Substitutions in a minibinder against a MarR-type protein

The target was an HTH marR-type domain-containing protein from Pseudonocardia.

Target sequence: MIRRLHQLHDSIWEKELGGVFTPPQFGVLATLAARPGIHQQKLCSLVALDSSTGSDVVNRLIRAGLIRRRRDEHDRRRYLLELTAKGRASLTETAPSVVEVNARLTRALPESDRAALLAHIDRILSEEPGR

Starting binder sequence: SNREKLLRLLKKLEKAFKKAGMHKEAKTAKKIRKGGAKDIRKTSKILHKFNRKARRKLAKEKDPKKRRHLEKVIEILYYIALVLLRSN

Predicted starting complex, target first:
Amino acid sequence: MIRRLHQLHDSIWEKELGGVFTPPQFGVLATLAARPGIHQQKLCSLVALDSSTGSDVVNRLIRAGLIRRRRDEHDRRRYLLELTAKGRASLTETAPSVVEVNARLTRALPESDRAALLAHIDRILSEEPGR
Amino acid sequence: SNREKLLRLLKKLEKAFKKAGMHKEAKTAKKIRKGGAKDIRKTSKILHKFNRKARRKLAKEKDPKKRRHLEKVIEILYYIALVLLRSN
Repeated sequence: MIRRLHQLHDSIWEKELGGVFTPPQFGVLATLAARPGIHQQKLCSLVALDSSTGSDVVNRLIRAGLIRRRRDEHDRRRYLLELTAKGRASLTETAPSVVEVNARLTRALPESDRAALLAHIDRILSEEPGR
Repeated sequence: SNREKLLRLLKKLEKAFKKAGMHKEAKTAKKIRKGGAKDIRKTSKILHKFNRKARRKLAKEKDPKKRRHLEKVIEILYYIALVLLRSN
């Protein structure tokens, strides 16, 4: 059930945002929008990426000019990540496509049932350590 | 709530559009707010069109004061996008 729902989401995502962002790339951008200036290690934990995969995603987004890395002024061995103006613009431009993905995924649900589902998912996820 | 945040941001957007000379868009933002922004899919598409228009105007604008007003519009549209993404 959950695996098939995830497969459906991936299929819809590819239709709406294929060639623009992968789900992990979008997850990084959305997380930095909510938590600007966090360490790369914390970011990878929050988006559930291992350090190798997370480093690859971060480096691709830096090369695209969507996020930037700067040294932590209080711990110069670590890096902080934040969105650039281009990264914020990309989130604004892709927001309707992501809204469409979620609308298509839940299209069989009346709005009250959809809202309840999202609330239940949020509760389940808030039990996850490190959040 | 996310709806309350969205309605507050739409009011700020209306004011910012007026300062930027985007009066047609200000009227549309007011209509969406007065209707309670109930259709998120339609609202997100309309706001995407506003973002593209504001960015095209900013690309051609040379007056620092007019540029600042357009930048404020774009900033508010970004925060609205974040609210729409969070509520979905």

All structures and binding outcomes here were computed, with binding judged from predicted interfaces rather than measured.

We began with I40T, which greatly reduced predicted binding. The binder's I40, on helix 3, had only grazed target V99, yet with the smaller, more polar threonine the model could not place the binder reliably. So light a contact did not explain the loss, and the starting design remained the running best.

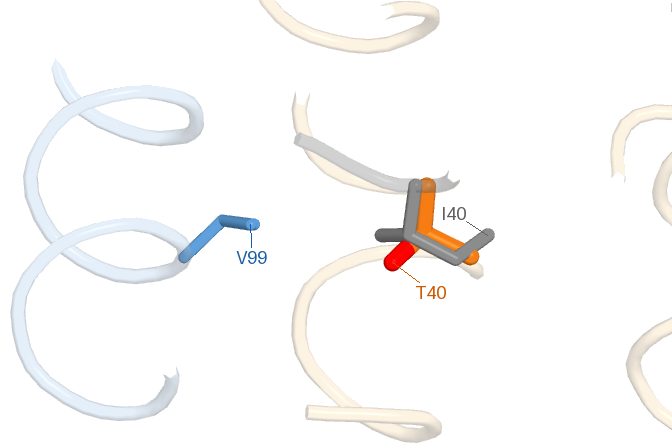
I40T near target V99, overlaid on the earlier pose, with the old side chain gray, the new one orange and target residues blue. These views use one predicted model apiece and draw its polar contacts as dashes; some don't hold up in repeat predictions, and the text doesn't count them.

With L85I, predicted affinity increased. On binder helix 4, isoleucine lay against the same hydrophobic target residues as leucine, F26, A95 and V98, while the binder's I40 now settled against target V99. The branch nearer the backbone may have fitted this patch better. This variant became the running best.

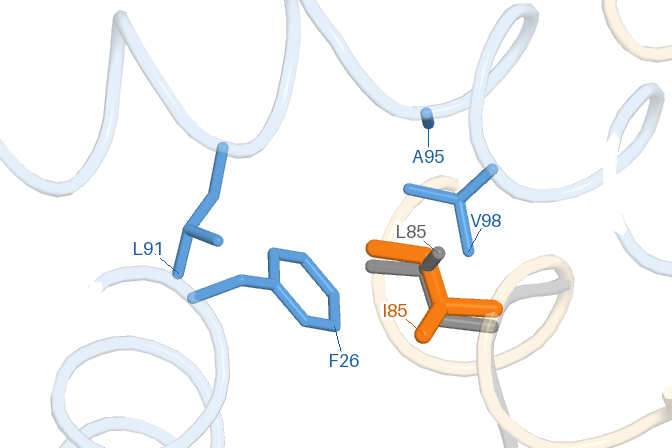
L85I with target F26, L91, A95 and V98.

Next door, L84F left predicted binding about unchanged. Leucine had skimmed target V99, whereas phenylalanine rested on it. The binder's R41 also reached target V99, and its I85 reached target L91. The extra contact brought no clear benefit, so leucine stayed.

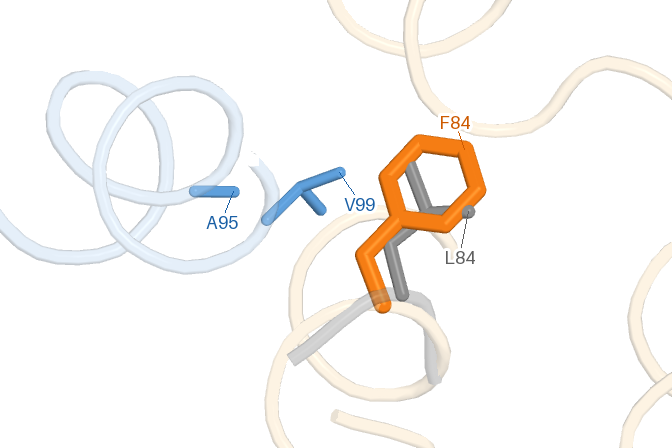
L84F with target A95 and V99.

Y78F+L84I was predicted to bind more weakly. On helix 4, F78 kept the tyrosine's contacts with target R88 and L91 and added A33 and L83, while I84 only brushed target V99. Elsewhere, the binder's R41 gained target V99, but its I40 lost that residue and its I85 lost target V98. Those losses may have outweighed the gains, and neither substitution was kept.

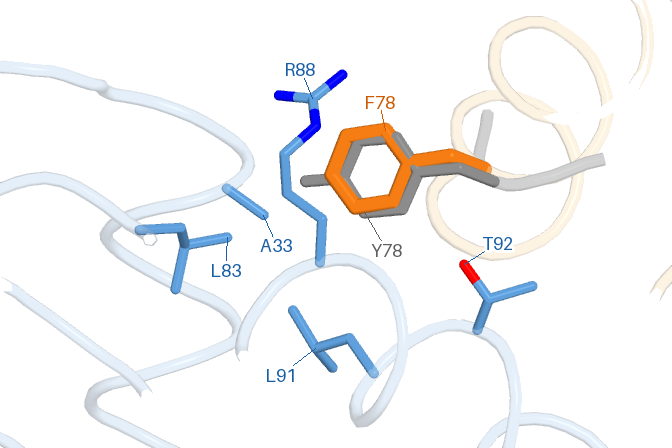
Y78F with target A33, L83, R88, L91 and T92.

For R41A, the predicted effect was negative. The arginine, on binder helix 3, had formed a salt bridge with target E100 and lain against A103. Alanine hardly reached target V99 and E100. Losing the charge pair and the long side chain probably cost more than a new contact between binder R86 and target A34 returned, so R41 stayed.

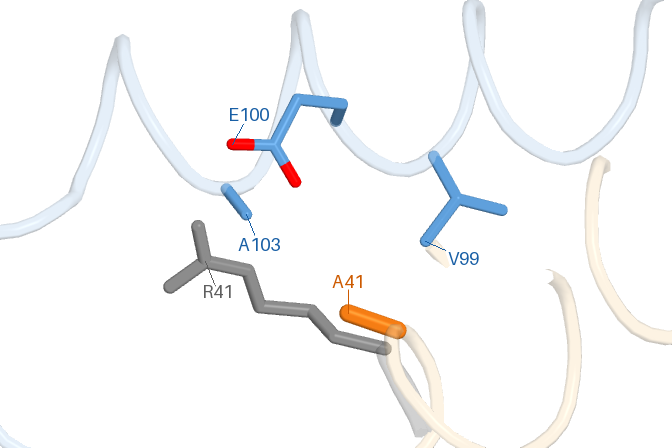
R41A with target V99, E100 and A103.

I85R made the binder far less likely to bind, by the model. Where isoleucine had nestled against target F26, A95 and V98, arginine gave no dependable pose. Burying a charge against nonpolar side chains is costly, which was the likely reason.

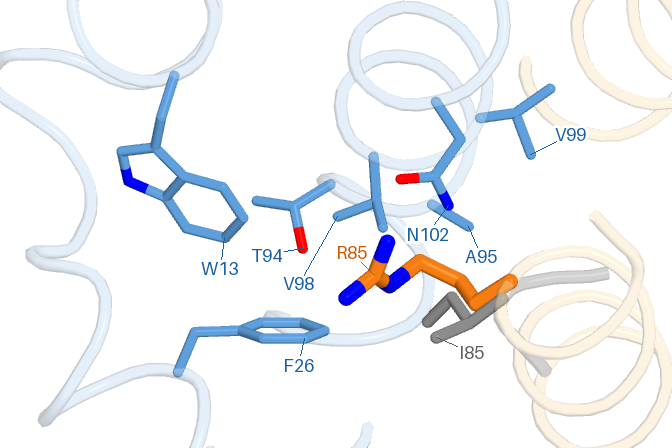
I85R overlaid on the earlier pose, with target W13, F26, T94, A95, V98, V99 and N102.

Predicted affinity fell sharply with R41H+L77I. No reliable complex emerged to replace the one in which R41 paired with target E100 and L77, on helix 4, lightly touched target T92. Histidine is shorter than arginine and mostly neutral, so it would make a poor salt bridge. Yet alanine at 41 had done less harm, so a missing salt bridge was probably not the whole story.

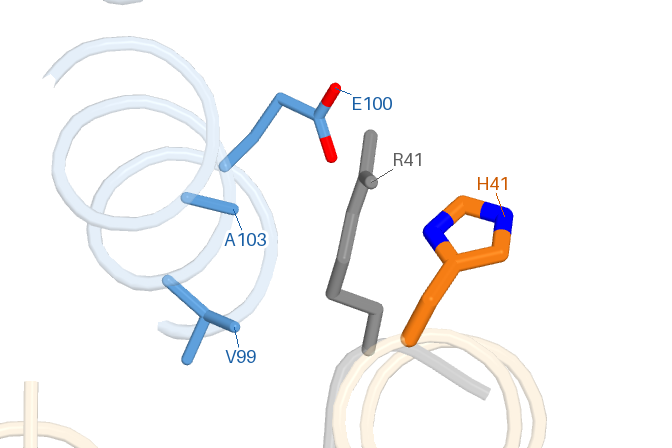
R41H overlaid on the earlier pose, with target V99, E100 and A103.

L82T made no real difference to predicted binding. The leucine, on helix 4, had leaned on target A33, and threonine kept only a faint contact there. That contact apparently contributed little, and the running best stood.

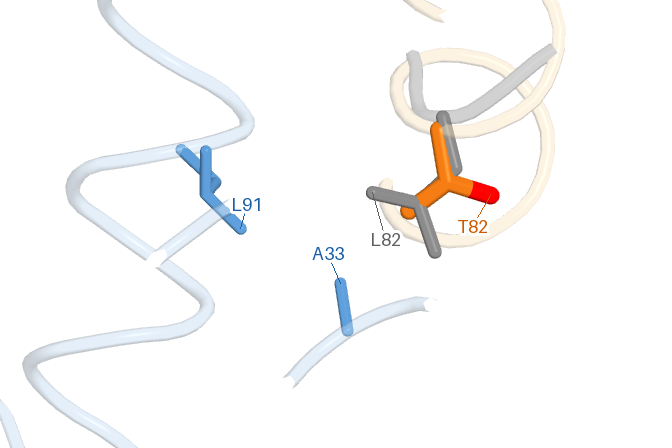
L82T with target A33 and L91.

L84I+I85E was predicted to bind much more weakly. The model found no convincing arrangement. L84 had only skimmed target V99, but I85 had covered target F26, A95 and V98, where a carboxylate would shed water with little in return. Since L84I had retained a pose in another pair, glutamate was the stronger suspect.

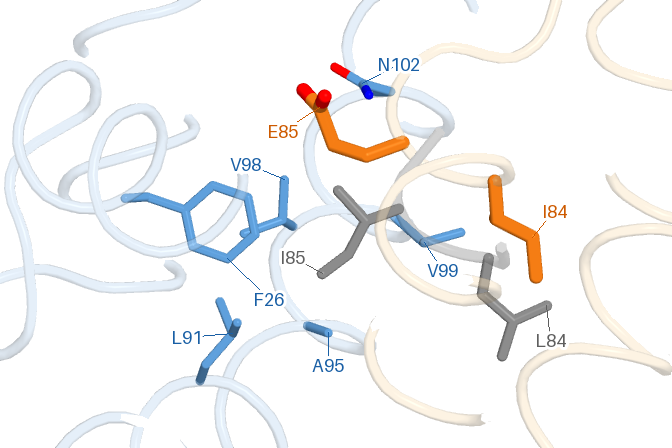
L84I+I85E with target F26, L91, A95, V98, V99 and N102.

With L84Y+I85Q, predicted binding was greatly reduced. Again the pose was uncertain. Tyrosine beside target V99 resembled the tolerated phenylalanine, while glutamine brought a polar amide to the patch around target F26. This suggested that even uncharged polarity was unwelcome at 85, although the tyrosine may have contributed.

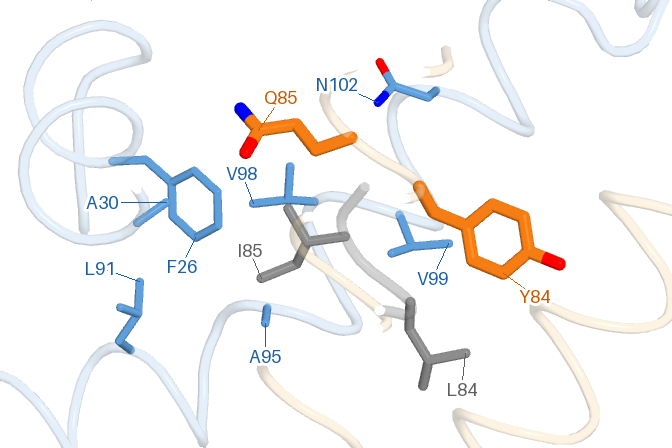
L84Y+I85Q with target F26, A30, L91, A95, V98, V99 and N102.

The predicted effect of R41K+A81Q was strongly negative. R41 had paired with target E100, and A81, on helix 4, had sat against target T92, but the variant had no trustworthy pose. Lysine kept the charge without arginine's reach and hydrogen-bonding geometry, and glutamine put a larger polar group in a close contact. Either could have been responsible.

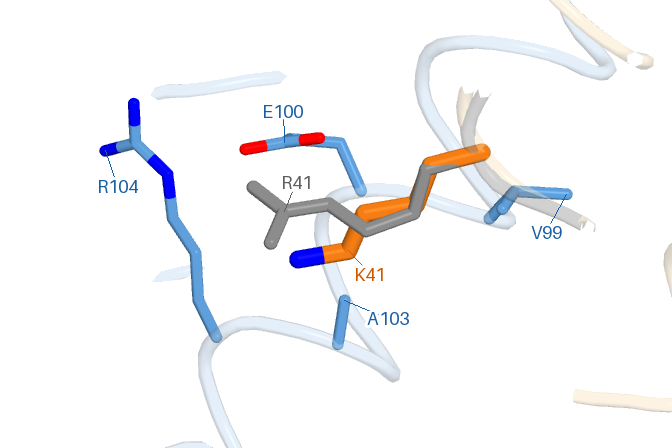
R41K overlaid on the earlier pose, with target V99, E100, A103 and R104.

R52H+I85H was much less likely to bind, according to the model. The binder could not be placed with confidence. One histidine replaced a helix 3 arginine that had formed a salt bridge with target E93, and the other put a polar ring at the hydrophobic site of I85. Both were plausible liabilities.

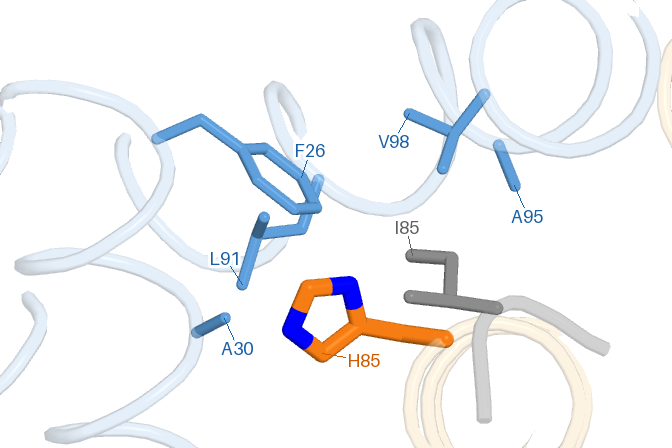
I85H overlaid on the earlier pose, with target F26, A30, L91, A95 and V98.

For Y78I+L84K, predicted affinity dropped steeply. No well-defined pose remained. Isoleucine removed the ring that had lain against target R88 and L91, and lysine brought a charge near target V99. Their effects could not be separated, and the running best still carried only L85I.

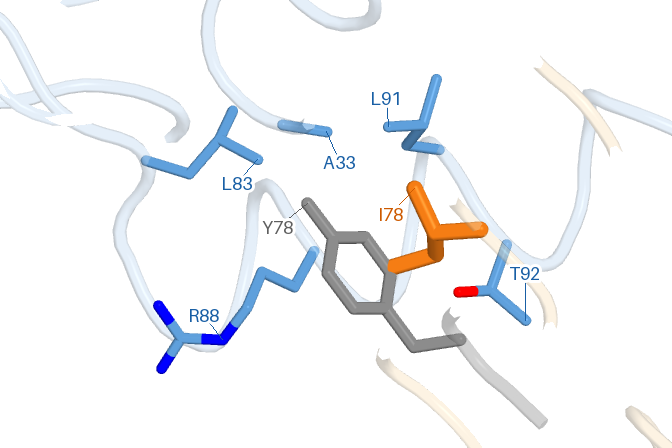
Y78I with target A33, L83, R88, L91 and T92.

R52I+A81L reduced predicted binding. L81 kept target T92 and reached A95, and the binder's N88 gained a backbone hydrogen bond to target R114. But I52 lost the salt bridge to target E93 and found no lasting partner. The binder's I40, S44 and N51 also let go of target V99, P96 and T92, respectively. Helix 3 seemed to have loosened, through either substitution or both.

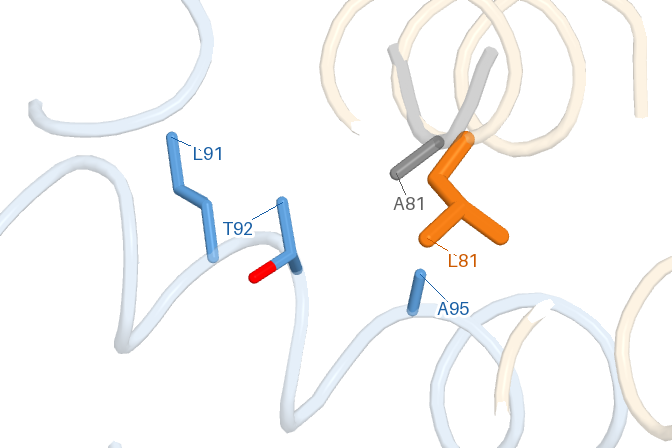
A81L with target L91, T92 and A95.

A81M+L82M was predicted to bind more tightly. M81 extended from target T92 to A95, and M82 from target A33 to L91. Leucine at 81 had reached the same residues in a variant that fared worse, so reach alone was no guarantee. The flexible, unbranched methionines may have filled the space without disturbing helix 3. They were carried forward together in the new running best.

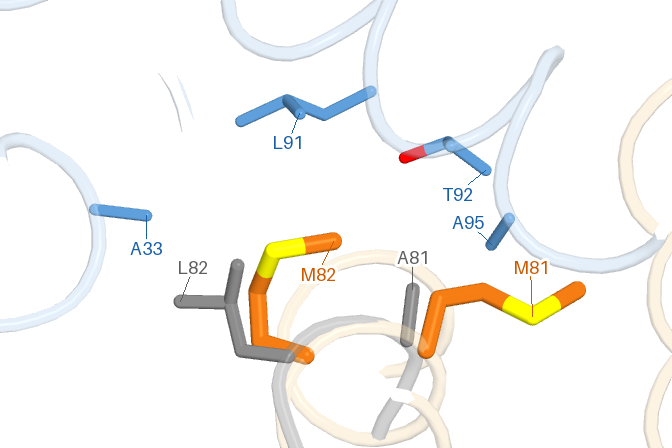
A81M+L82M with target A33, L91, T92 and A95.

With H48R+R55K, both on helix 3, predicted binding was improved. R48 kept the histidine's hydrogen bond to the backbone of target E93 and its packing against E93 and P96, but lost a hydrogen bond to the E93 side chain. K55 only grazed target A89, on which the arginine had rested, while the binder's M81 gained target P96. These contacts did not clearly explain the gain, though a positive charge near the target's glutamate may have helped. This variant became the running best.

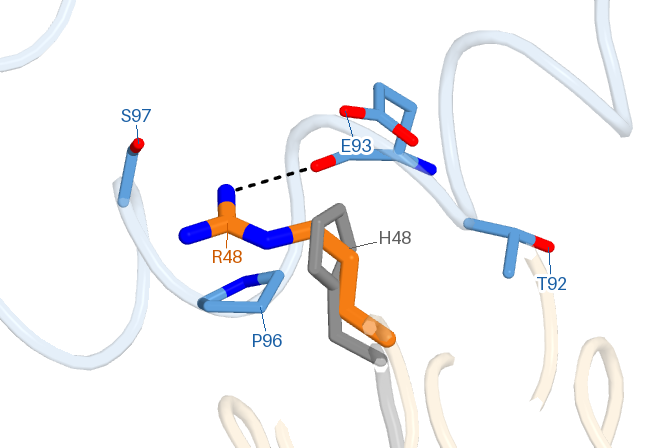
H48R with target T92, E93, P96 and S97.

K45R+M81S greatly decreased predicted affinity. On helix 3, K45 had formed a salt bridge with target E100, which R45 scarcely touched. S81 kept target A95 but lost T92 and P96. The binder shifted: its I40 moved from target V99 to A103, its S44 left target P96 to hydrogen-bond with E100, and its R48 traded the target E93 backbone for a salt bridge with E16. The new polar contacts apparently did not make up for the original fit, and neither substitution was kept.

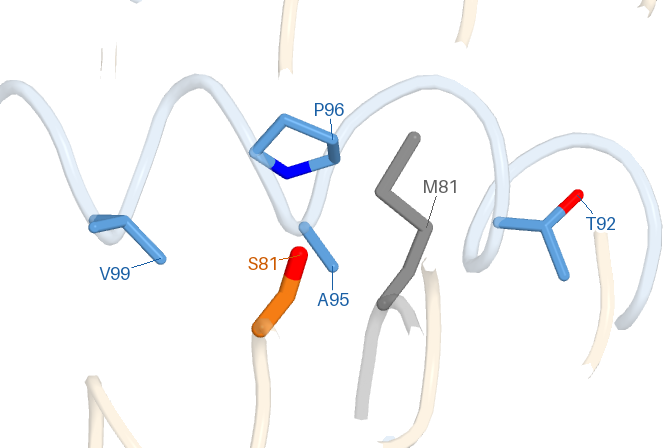
M81S with target T92, A95, P96 and V99.

S44A had an essentially neutral predicted effect. At this helix 3 position, alanine sat against target P96 just as serine had, suggesting that the hydroxyl mattered little. The running best kept its serine.

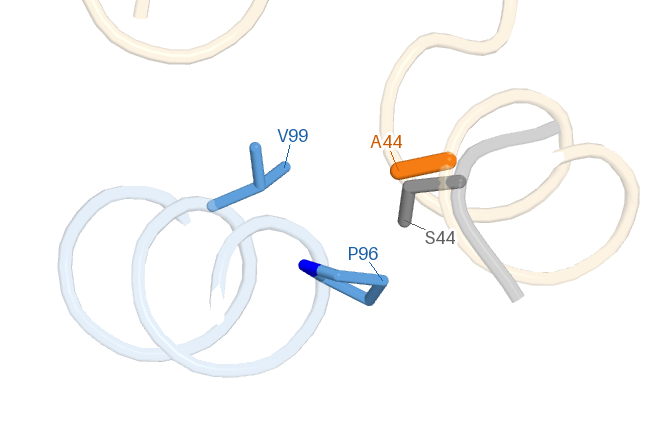
S44A with target P96 and V99.

The best design overall carried H48R+R55K+A81M+L82M+L85I. It had a confidently modelled interface and was predicted to bind far more tightly than the starting design.

Final binder sequence: SNREKLLRLLKKLEKAFKKAGMHKEAKTAKKIRKGGAKDIRKTSKILRKFNRKAKRKLAKEKDPKKRRHLEKVIEILYYIMMVLIRSN

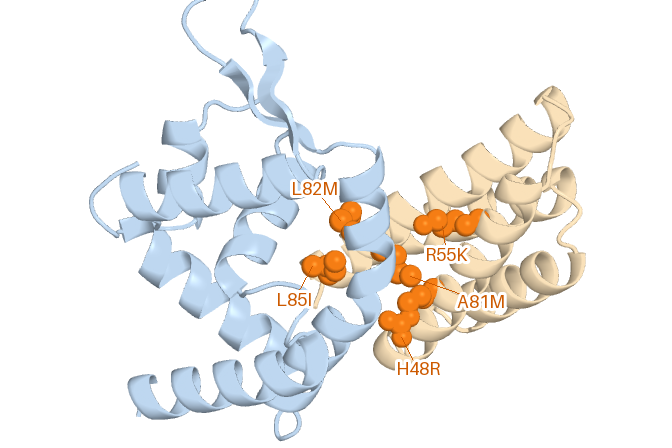
The whole final complex, with the target pale blue, the binder pale orange and side chains that differ from the start as orange spheres.

So what did this target want? The predictions favored a hydrophobic face on binder helix 4. Isoleucine at 85 suited target F26, A95 and V98, and every variant with a charged or polar residue there fared far worse. Methionines at 81 and 82, favored as a pair, covered target A33, L91, T92, A95 and P96, while tyrosine at 78 lay against target R88 and L91. The binder's N88, never varied, hydrogen-bonded to target R114.

On helix 3, the predictions favored keeping I40 against target V99 and basic side chains facing the target's glutamates: R41 and K45 toward E100, and R48 and R52 toward E93. Of these basic residues, only R41 was tested alone. Positions 44, 82 and 84 each tolerated a single substitution without predicted gain. The things to avoid were polar residues at 40 and 85, removal of R41 and, less certainly because they came in pairs, polar residues at 81 and loss of the ring at 78.